# Mutating a minibinder against a bacterial thioredoxin

The target, a bacterial thiol-disulfide isomerase/thioredoxin: MRFPIPALALLALLCACGRQATEPQSAADASPPPSAEELPPPLESPGVVDQTAEYPSFTGTAVDGKPYDLAAQRGRWVVVNFWATWCKPCLQEMPELSALHEMREDIEVVGLAYEDIATEEMQAFLRERPVSYPIVVLDPYAPPGDFATPRGLPMTYLLAPDGKVARQFLGPVSASDIELAVAGKAEG

The starting binder, 64 residues long: MTKKEKKRKAFKEFLKKMKKVYKLFEIFLKNNVKDEEEKEEMEKEFYYLMSEYYLMFLRKLRKQ

This is the structural model for those sequences.
Amino acid sequence: MRFPIPALALLALLCACGRQATEPQSAADASPPPSAEELPPPLESPGVVDQTAEYPSFTGTAVDGKPYDLAAQRGRWVVVNFWATWCKPCLQEMPELSALHEMREDIEVVGLAYEDIATEEMQAFLRERPVSYPIVVLDPYAPPGDFATPRGLPMTYLLAPDGKVARQFLGPVSASDIELAVAGKAEG
Amino acid sequence: MTKKEKKRKAFKEFLKKMKKVYKLFEIFLKNNVKDEEEKEEMEKEFYYLMSEYYLMFLRKLRKQ
Repeated sequence: MRFPIPALALLALLCACGRQATEPQSAADASPPPSAEELPPPLESPGVVDQTAEYPSFTGTAVDGKPYDLAAQRGRWVVVNFWATWCKPCLQEMPELSALHEMREDIEVVGLAYEDIATEEMQAFLRERPVSYPIVVLDPYAPPGDFATPRGLPMTYLLAPDGKVARQFLGPVSASDIELAVAGKAEG
Repeated sequence: MTKKEKKRKAFKEFLKKMKKVYKLFEIFLKNNVKDEEEKEEMEKEFYYLMSEYYLMFLRKLRKQ
């Protein structure tokens, strides 16, 4: 049918007629987005943060008064869910996270509230919207150092049983999304 | 109040205003968008964008 390009090879050799050689390295270079790094996106620059550690940890006090230690959860998959009480999409996913936490003994869920809210106020909120997993209210002015500031809410990390970040989810997540990621890692 | 406490108080007031903007946007969608799927998509996008602003300003408050 078509020969891939003997004509193109001949054309390149026939460039001996001139200095066509220099034609457009600059033009090709100009069309791509080296300028992507030079063009500040309007709001995406604020989303550039420190990297999350490969094996992140933190300690804190859950809203029920019990200490929480992320590193102590190793041996299980851990879903670390960043949320806030005013984040409607965050609230819509919490029933699935509760179900996942209750149904899968190999999966721990922890909710990290990324907001300046008093513990008593969070406790009152959770009485009206209960979850089955621990909630820790972060200090948004001094959050855990092993996690980058989320780009938006909700934000979810899936940690493997050895504590390594296996996956991250920007935006809403379902129990099925998490279960598929766990199954994919178990195969690999 | 310390300077740090004044900034945190102002940020909490900003969050209250953001919550009001969310409610006004929900009212706008209810009154002007008939397709439920389109309305839900626009609402999710709006909340996500507002969360990006919230987190951006938090980073600025944290001595960046």

The site centres on the target's loops around Trp86, Tyr114, Tyr141 and Thr149 to Leu153, with its Lys88 on an adjoining helix. The binder's second helix lies across this surface, flanked by its first. All structures and outcomes here are computational predictions about the interface, not measurements. Below, residues belong to the binder unless marked as the target's.

## p.Arg8Tyr and p.Glu43Asp

Problem: Is p.Arg8Tyr with p.Glu43Asp deleterious to binding?

Solution: Yes, it is predicted to be deleterious, so the start remains the running best. Tyr8 lies against target Tyr141, as arginine did. The shorter Asp43 keeps the salt bridge to target Lys88 but loses the packing against it. Leu15 also leaves target Trp86, and Tyr48 leaves target Gly152. A looser fit may be the cause, through either mutation.

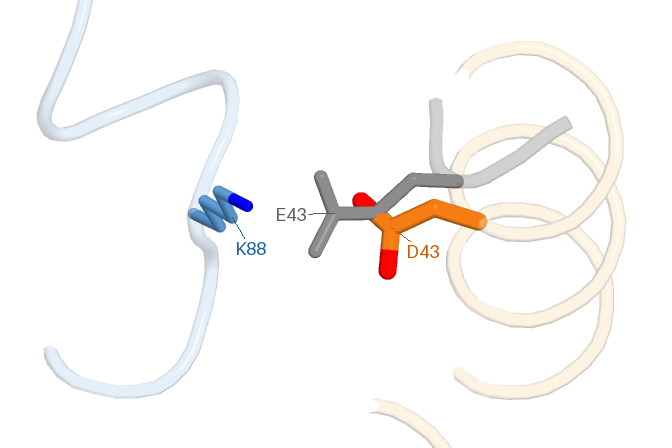
Mutation p.Glu43Asp beside target Lys88, with the old side chain gray, the new one orange and the target blue. In every panel, a dashed line is a polar contact in that particular model; the discussion ignores those that don't recur across predictions.

## p.Leu15Tyr, p.Glu43Trp, p.Lys44Arg and p.Ser51Asp

Problem: Should we worry that p.Leu15Tyr, p.Glu43Trp, p.Lys44Arg and p.Ser51Asp might wreck binding?

Solution: Yes, predicted binding worsens greatly, and the variant cannot be placed reliably. In the running best, Leu15 touches target Trp86, Glu43 pairs with target Lys88, Lys44 grazes target Gln92, and Ser51 hydrogen-bonds to the backbone of target Leu153. Burying a charge in serine's place could be costly, though that mutation is not tested alone.

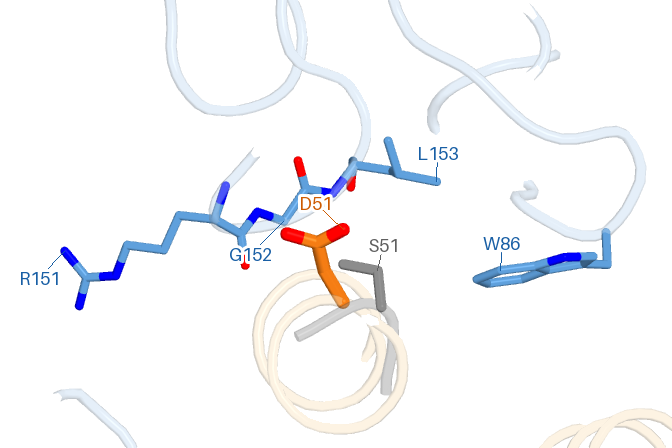
Mutation p.Ser51Asp, overlaid on the earlier pose, near target Trp86 and Leu153.

## p.Glu26Arg

Problem: Does the p.Glu26Arg variant bind more tightly than the running best?

Solution: No, it is expected to bind far less tightly. Glu26, on the first helix, forms a salt bridge with target Lys88. Arginine puts a positive charge beside that lysine instead, and the binder shifts, probably through repulsion.

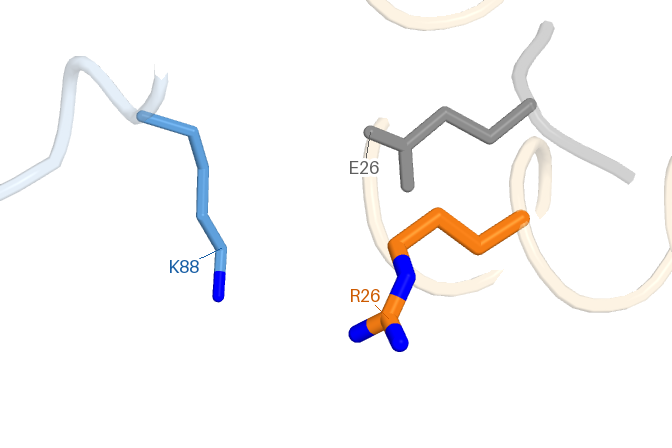
Mutation p.Glu26Arg beside target Lys88.

## p.Arg8Lys, p.Tyr48Phe, p.Ser51Tyr and p.Tyr54Phe

Problem: Do p.Arg8Lys, p.Tyr48Phe, p.Ser51Tyr and p.Tyr54Phe hurt binding?

Solution: Yes, they hurt predicted binding badly, leaving no trustworthy arrangement. Beforehand, Arg8 meets target Tyr141, and Tyr48 covers target Gly152 and Leu153. Tyrosine may be too large for Ser51's niche, and Phe54 lacks the hydroxyl for Tyr54's bond to the backbone of target Tyr114. The individual effects cannot be separated.

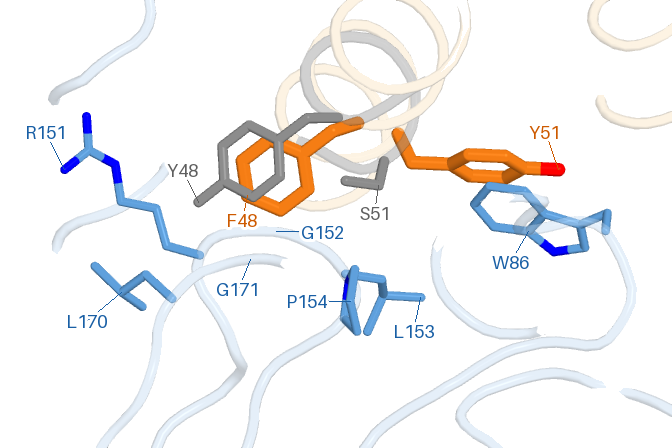
Mutations p.Ser51Tyr and p.Tyr48Phe, overlaid on the earlier pose, near target Trp86, Gly152 and Leu153.

## p.Phe11Asp

Problem: Is p.Phe11Asp deleterious to binding?

Solution: No; it is predicted to be advantageous and becomes the running best. Phe11, on the first helix, only brushes target Tyr141, whereas aspartate rests against it and forms a hydrogen bond. The binder shifts, bringing Lys4 and Lys7 onto that ring and Lys4 into a salt bridge with target Asp139. These gains apparently outweigh the like charge of nearby target Asp116, the loss of Lys12's contact there, and the loss of Tyr54's bond to target Tyr114.

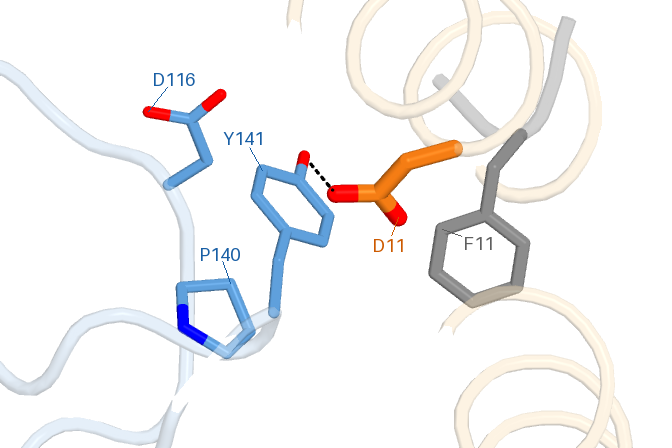
Mutation p.Phe11Asp near target Asp116 and Tyr141, with the old binder overlaid on the new pose.

## p.Lys19Arg

Problem: Is there reason to fear that p.Lys19Arg spoils binding?

Solution: No, it seems to leave predicted binding alone. Lys19 leans on target Trp86, while arginine only skims it, suggesting that this first-helix contact contributes little. The running best keeps lysine.

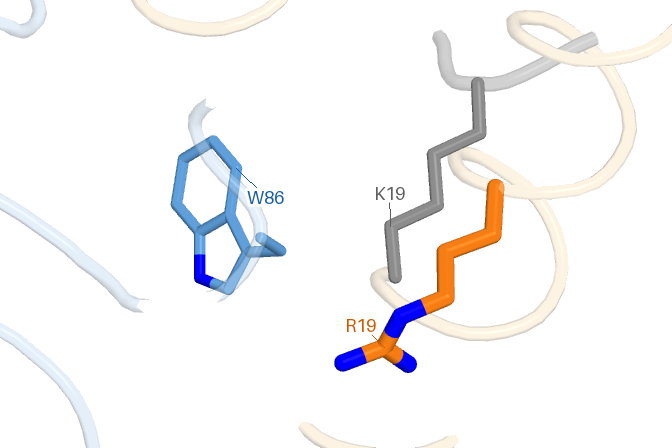
Mutation p.Lys19Arg beside target Trp86.

## p.Tyr48Leu and p.Arg62Ala

Problem: Does the variant with p.Tyr48Leu and p.Arg62Ala bind more tightly than the running best?

Solution: Yes, it is modelled to bind more tightly, and both second-helix mutations are carried forward. Leu48 still covers target Gly152, Leu170 and Gly171 but releases target Leu153. Ala62 touches only target Tyr141, giving up arginine's hydrogen bonds to target Tyr114, Thr149 and Pro140. Elsewhere, Lys44 reaches target Pro172 and Leu55 leaves target Thr149. These changes, mostly losses, do not readily explain the gain.

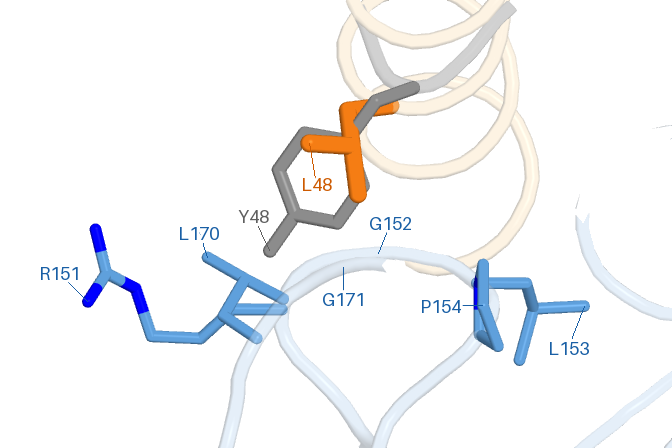
Mutation p.Tyr48Leu near target Gly152, Leu170 and Gly171.

## p.Leu48Phe

Problem: Does p.Leu48Phe hurt binding?

Solution: No, computed binding is essentially unchanged. The ring keeps leucine's contacts and adds target Arg151 and Leu153, so covering more of this patch brings no evident benefit. Leu48 stays.

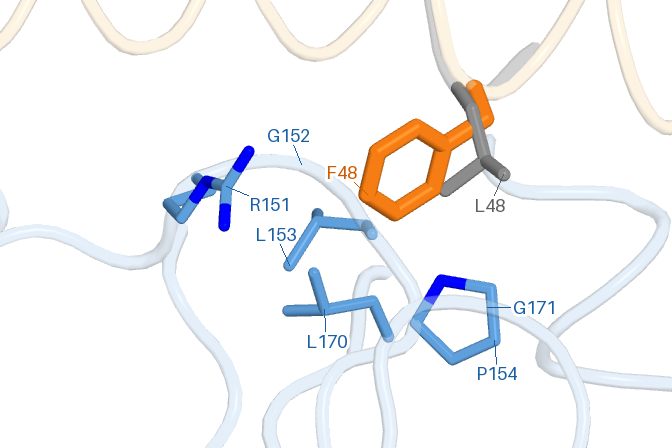
Mutation p.Leu48Phe near target Arg151, Leu153 and Leu170.

## p.Tyr53Leu

Problem: Is p.Tyr53Leu deleterious to binding?

Solution: No, it is predicted to be neutral. Neither side chain makes lasting contact with the target from this second-helix position, which probably explains the indifference. Tyr53 stays.

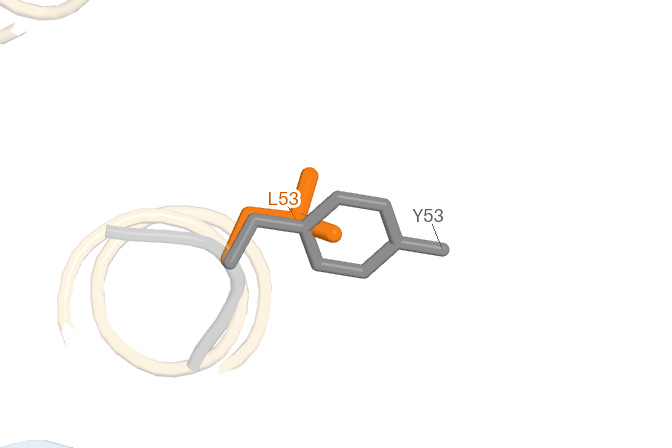
Mutation p.Tyr53Leu, with no target residue close enough to draw.

## p.Lys4Arg and p.Arg59Lys

Problem: Should we worry that p.Lys4Arg and p.Arg59Lys might ruin binding?

Solution: No, modelled binding stays about level, and the pair is not adopted. Arg4 turns a marginal contact with target Asp139 into a salt bridge and touches target Tyr141. Lys59 stays against target Val48 and Thr149 but loses the salt bridge to target Asp50, while Ala62's backbone gains a hydrogen bond to target Ser45. Gains and losses may cancel.

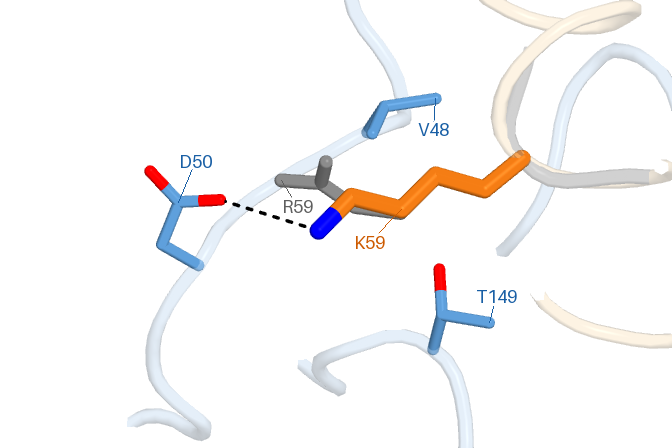
Mutation p.Arg59Lys near target Val48, Asp50 and Thr149, with the old binder overlaid on the new pose.

## p.Asp11Lys and p.Arg59Tyr

Problem: Do p.Asp11Lys and p.Arg59Tyr give tighter binding than the running best?

Solution: No, predicted binding is far weaker, with no dependable placement. The mutations replace Asp11, which hydrogen-bonds to target Tyr141, and Arg59, which pairs with target Asp50. Reversing the first charge or removing the second could each be responsible.

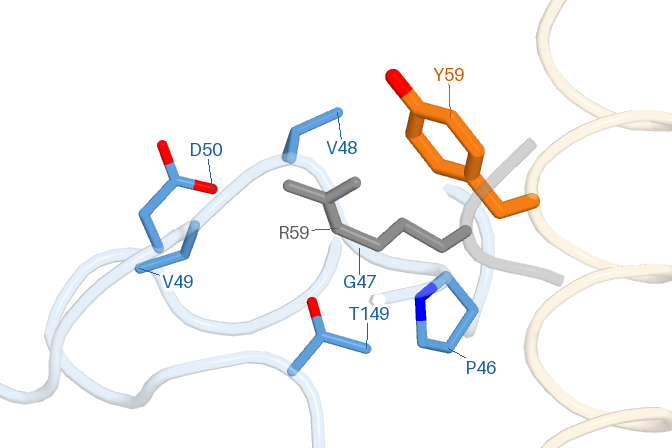
Mutation p.Arg59Tyr near target Val48, Asp50 and Thr149.

## p.Asp11Leu and p.Ser51Met

Problem: Do p.Asp11Leu and p.Ser51Met hurt binding?

Solution: Yes, they are expected to hurt it severely, and no convincing complex emerges. Leucine cannot supply Asp11's hydrogen bond to target Tyr141. Methionine lacks Ser51's hydroxyl and may crowd the space between target Trp86 and Leu153. Either or both could matter.

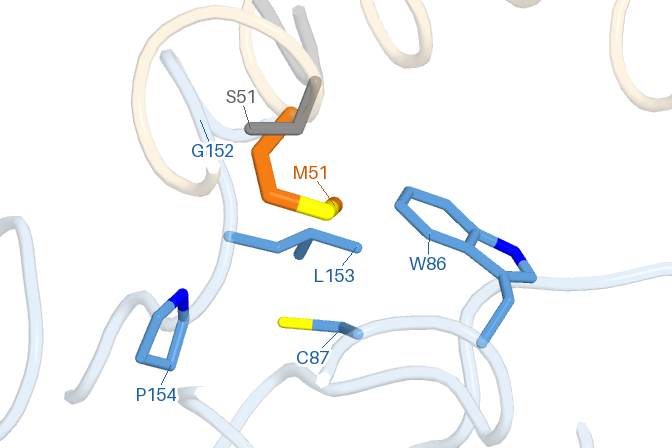
Mutation p.Ser51Met, overlaid on the earlier pose, near target Trp86, Cys87 and Leu153.

## p.Lys44Asn

Problem: Is p.Lys44Asn deleterious to binding?

Solution: No, the computed effect is neutral. Lys44 touches target Pro89 and Pro172, and the shorter asparagine reaches only the former, so the latter contact looks dispensable. Lys44 stays.

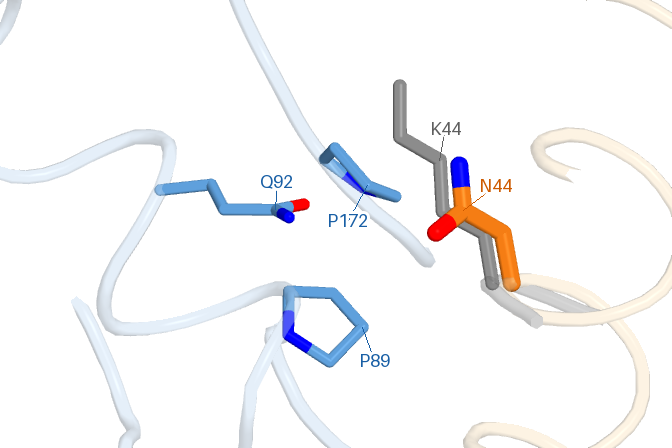
Mutation p.Lys44Asn near target Pro89, Gln92 and Pro172.

## p.Asp11Ile, p.Tyr47Ile, p.Leu48Gln and p.Leu58Val

Problem: Should we fear for binding with p.Asp11Ile, p.Tyr47Ile, p.Leu48Gln and p.Leu58Val?

Solution: Yes, binding is predicted to worsen sharply. Ile11 touches target Tyr141 without a hydrogen bond. Ile47 keeps target Cys87 and Pro89 but loses target Trp86 and Lys88, including a bond to the tryptophan's backbone. Polar Gln48 only grazes leucine's patch, and the shorter Val58 misses target Tyr114. The binder shifts, and Met18 leaves target Trp86. The damage plausibly comes from thinning several contacts at once.

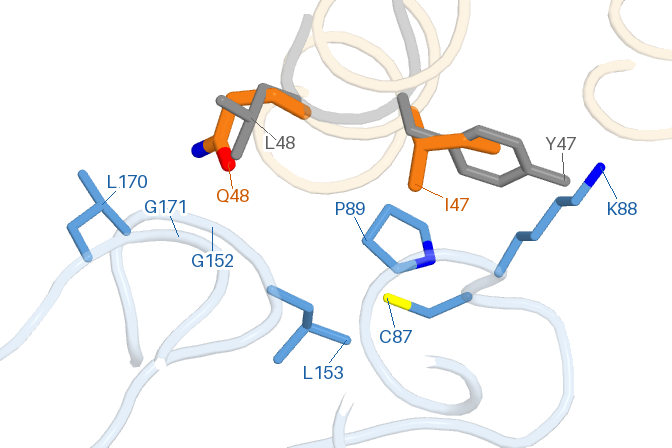
Mutations p.Tyr47Ile and p.Leu48Gln near target Lys88, Pro89 and Gly152, with the old binder overlaid on the new pose.

## p.Ser51Asn, p.Glu52Lys, p.Tyr54Ile and p.Lys63Phe

Problem: Do p.Ser51Asn, p.Glu52Lys, p.Tyr54Ile and p.Lys63Phe give tighter binding than the running best?

Solution: No, modelled binding is much weaker. Asn51 keeps target Trp86 but loses target Gly152 and Leu153, backbone bond included. Lys52 abandons glutamate's contact with target Arg151, perhaps repelled. Ile54 and Phe63 still touch target Trp86 and Val48 respectively, while Lys7 and Asp11 no longer pack against target Tyr141. Loosening from the target's Leu153 loop is one plausible cause.

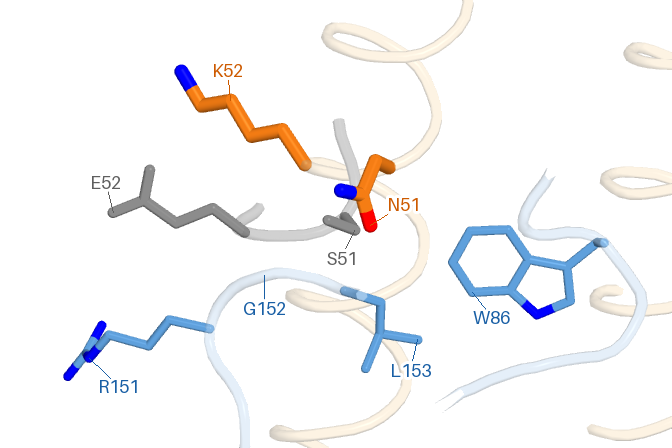
Mutations p.Ser51Asn and p.Glu52Lys near target Trp86, Arg151 and Leu153.

## p.Glu52Gln

Problem: Does p.Glu52Gln hurt binding?

Solution: No, predicted binding is essentially unchanged, and the running best stands. Glu52 rests against target Arg151, whereas neutral glutamine just brushes target Arg151 and Gly152. A negative charge seems unnecessary here.

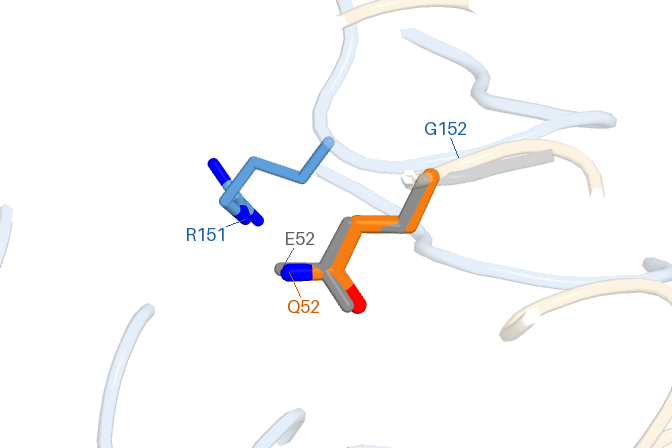
Mutation p.Glu52Gln near target Arg151 and Gly152, with the old binder overlaid on the new pose.

## p.Lys4Arg, p.Arg8Lys, p.Tyr22Ile and p.Glu52Gln

Problem: Are p.Lys4Arg, p.Arg8Lys, p.Tyr22Ile and p.Glu52Gln deleterious to binding?

Solution: No; together they are predicted to be advantageous, and all are kept. Arg4 forms a salt bridge with target Asp139. Lys8 retains arginine's bridge to target Asp116 and adds contact with target Tyr141. Ile22 settles on target Trp86, whereas tyrosine only skimmed target Lys88, against which Glu43 now packs. Gln52 again eases away from target Arg151. Since that mutation is neutral alone, the first-helix changes are the likelier source of the gain, though none is isolated.

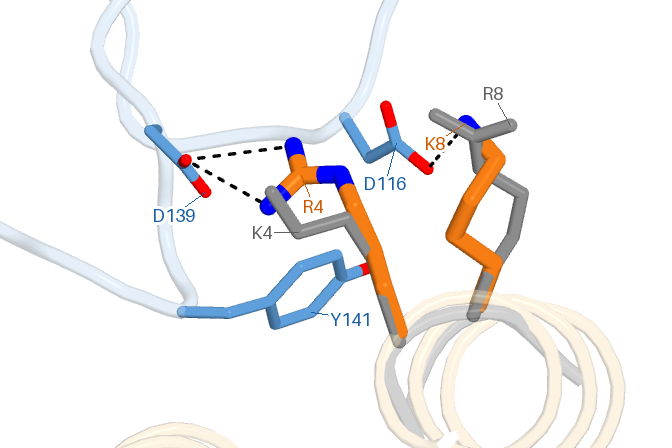
Mutations p.Arg8Lys and p.Lys4Arg near target Asp116, Asp139 and Tyr141.

## What this target wants

The overall best design: MTKREKKKKADKEFLKKMKKVIKLFEIFLKNNVKDEEEKEEMEKEFYLLMSQYYLMFLRKLAKQ

It carries p.Lys4Arg, p.Arg8Lys, p.Phe11Asp, p.Tyr22Ile, p.Tyr48Leu, p.Glu52Gln and p.Arg62Ala. Its interface is confidently modelled, and its predicted binding is far better than the start's.

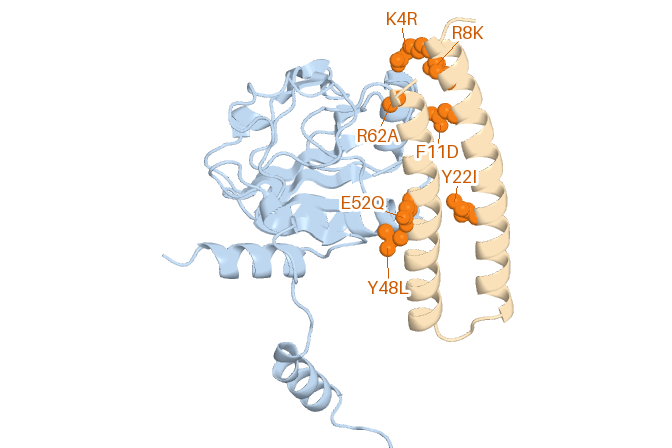
The final complex, with the target pale blue, the binder pale orange and side chains that differ from the start as orange spheres.

At the centre, the predictions favor a small Ser51 that hydrogen-bonds to the backbone of target Leu153. Around it, they favor nonpolar and aromatic side chains: Leu15, Met18, Ile22, Tyr47 and Tyr54 surround target Trp86, while Leu55 and Leu58 cover target Tyr114. Leucine and phenylalanine serve about equally at position 48.

Toward the edges, they favor Asp11 bonding to target Tyr141, the only gain traced to a single mutation. Complementary charges complete the interface: Arg4, Lys8 and Arg59 face target Asp139, Asp116 and Asp50 respectively, and Glu43 faces target Lys88. Arg19, Asn44, Gln52 and Leu53 are each tolerated.

The predictions argue most directly against a positive charge at position 26, near target Lys88. They also disfavor larger or charged replacements for Ser51, exchanging Asp11 for a nonpolar or positive residue, and trimming Tyr47 and Leu58, although each of these warnings rests on variants with several mutations.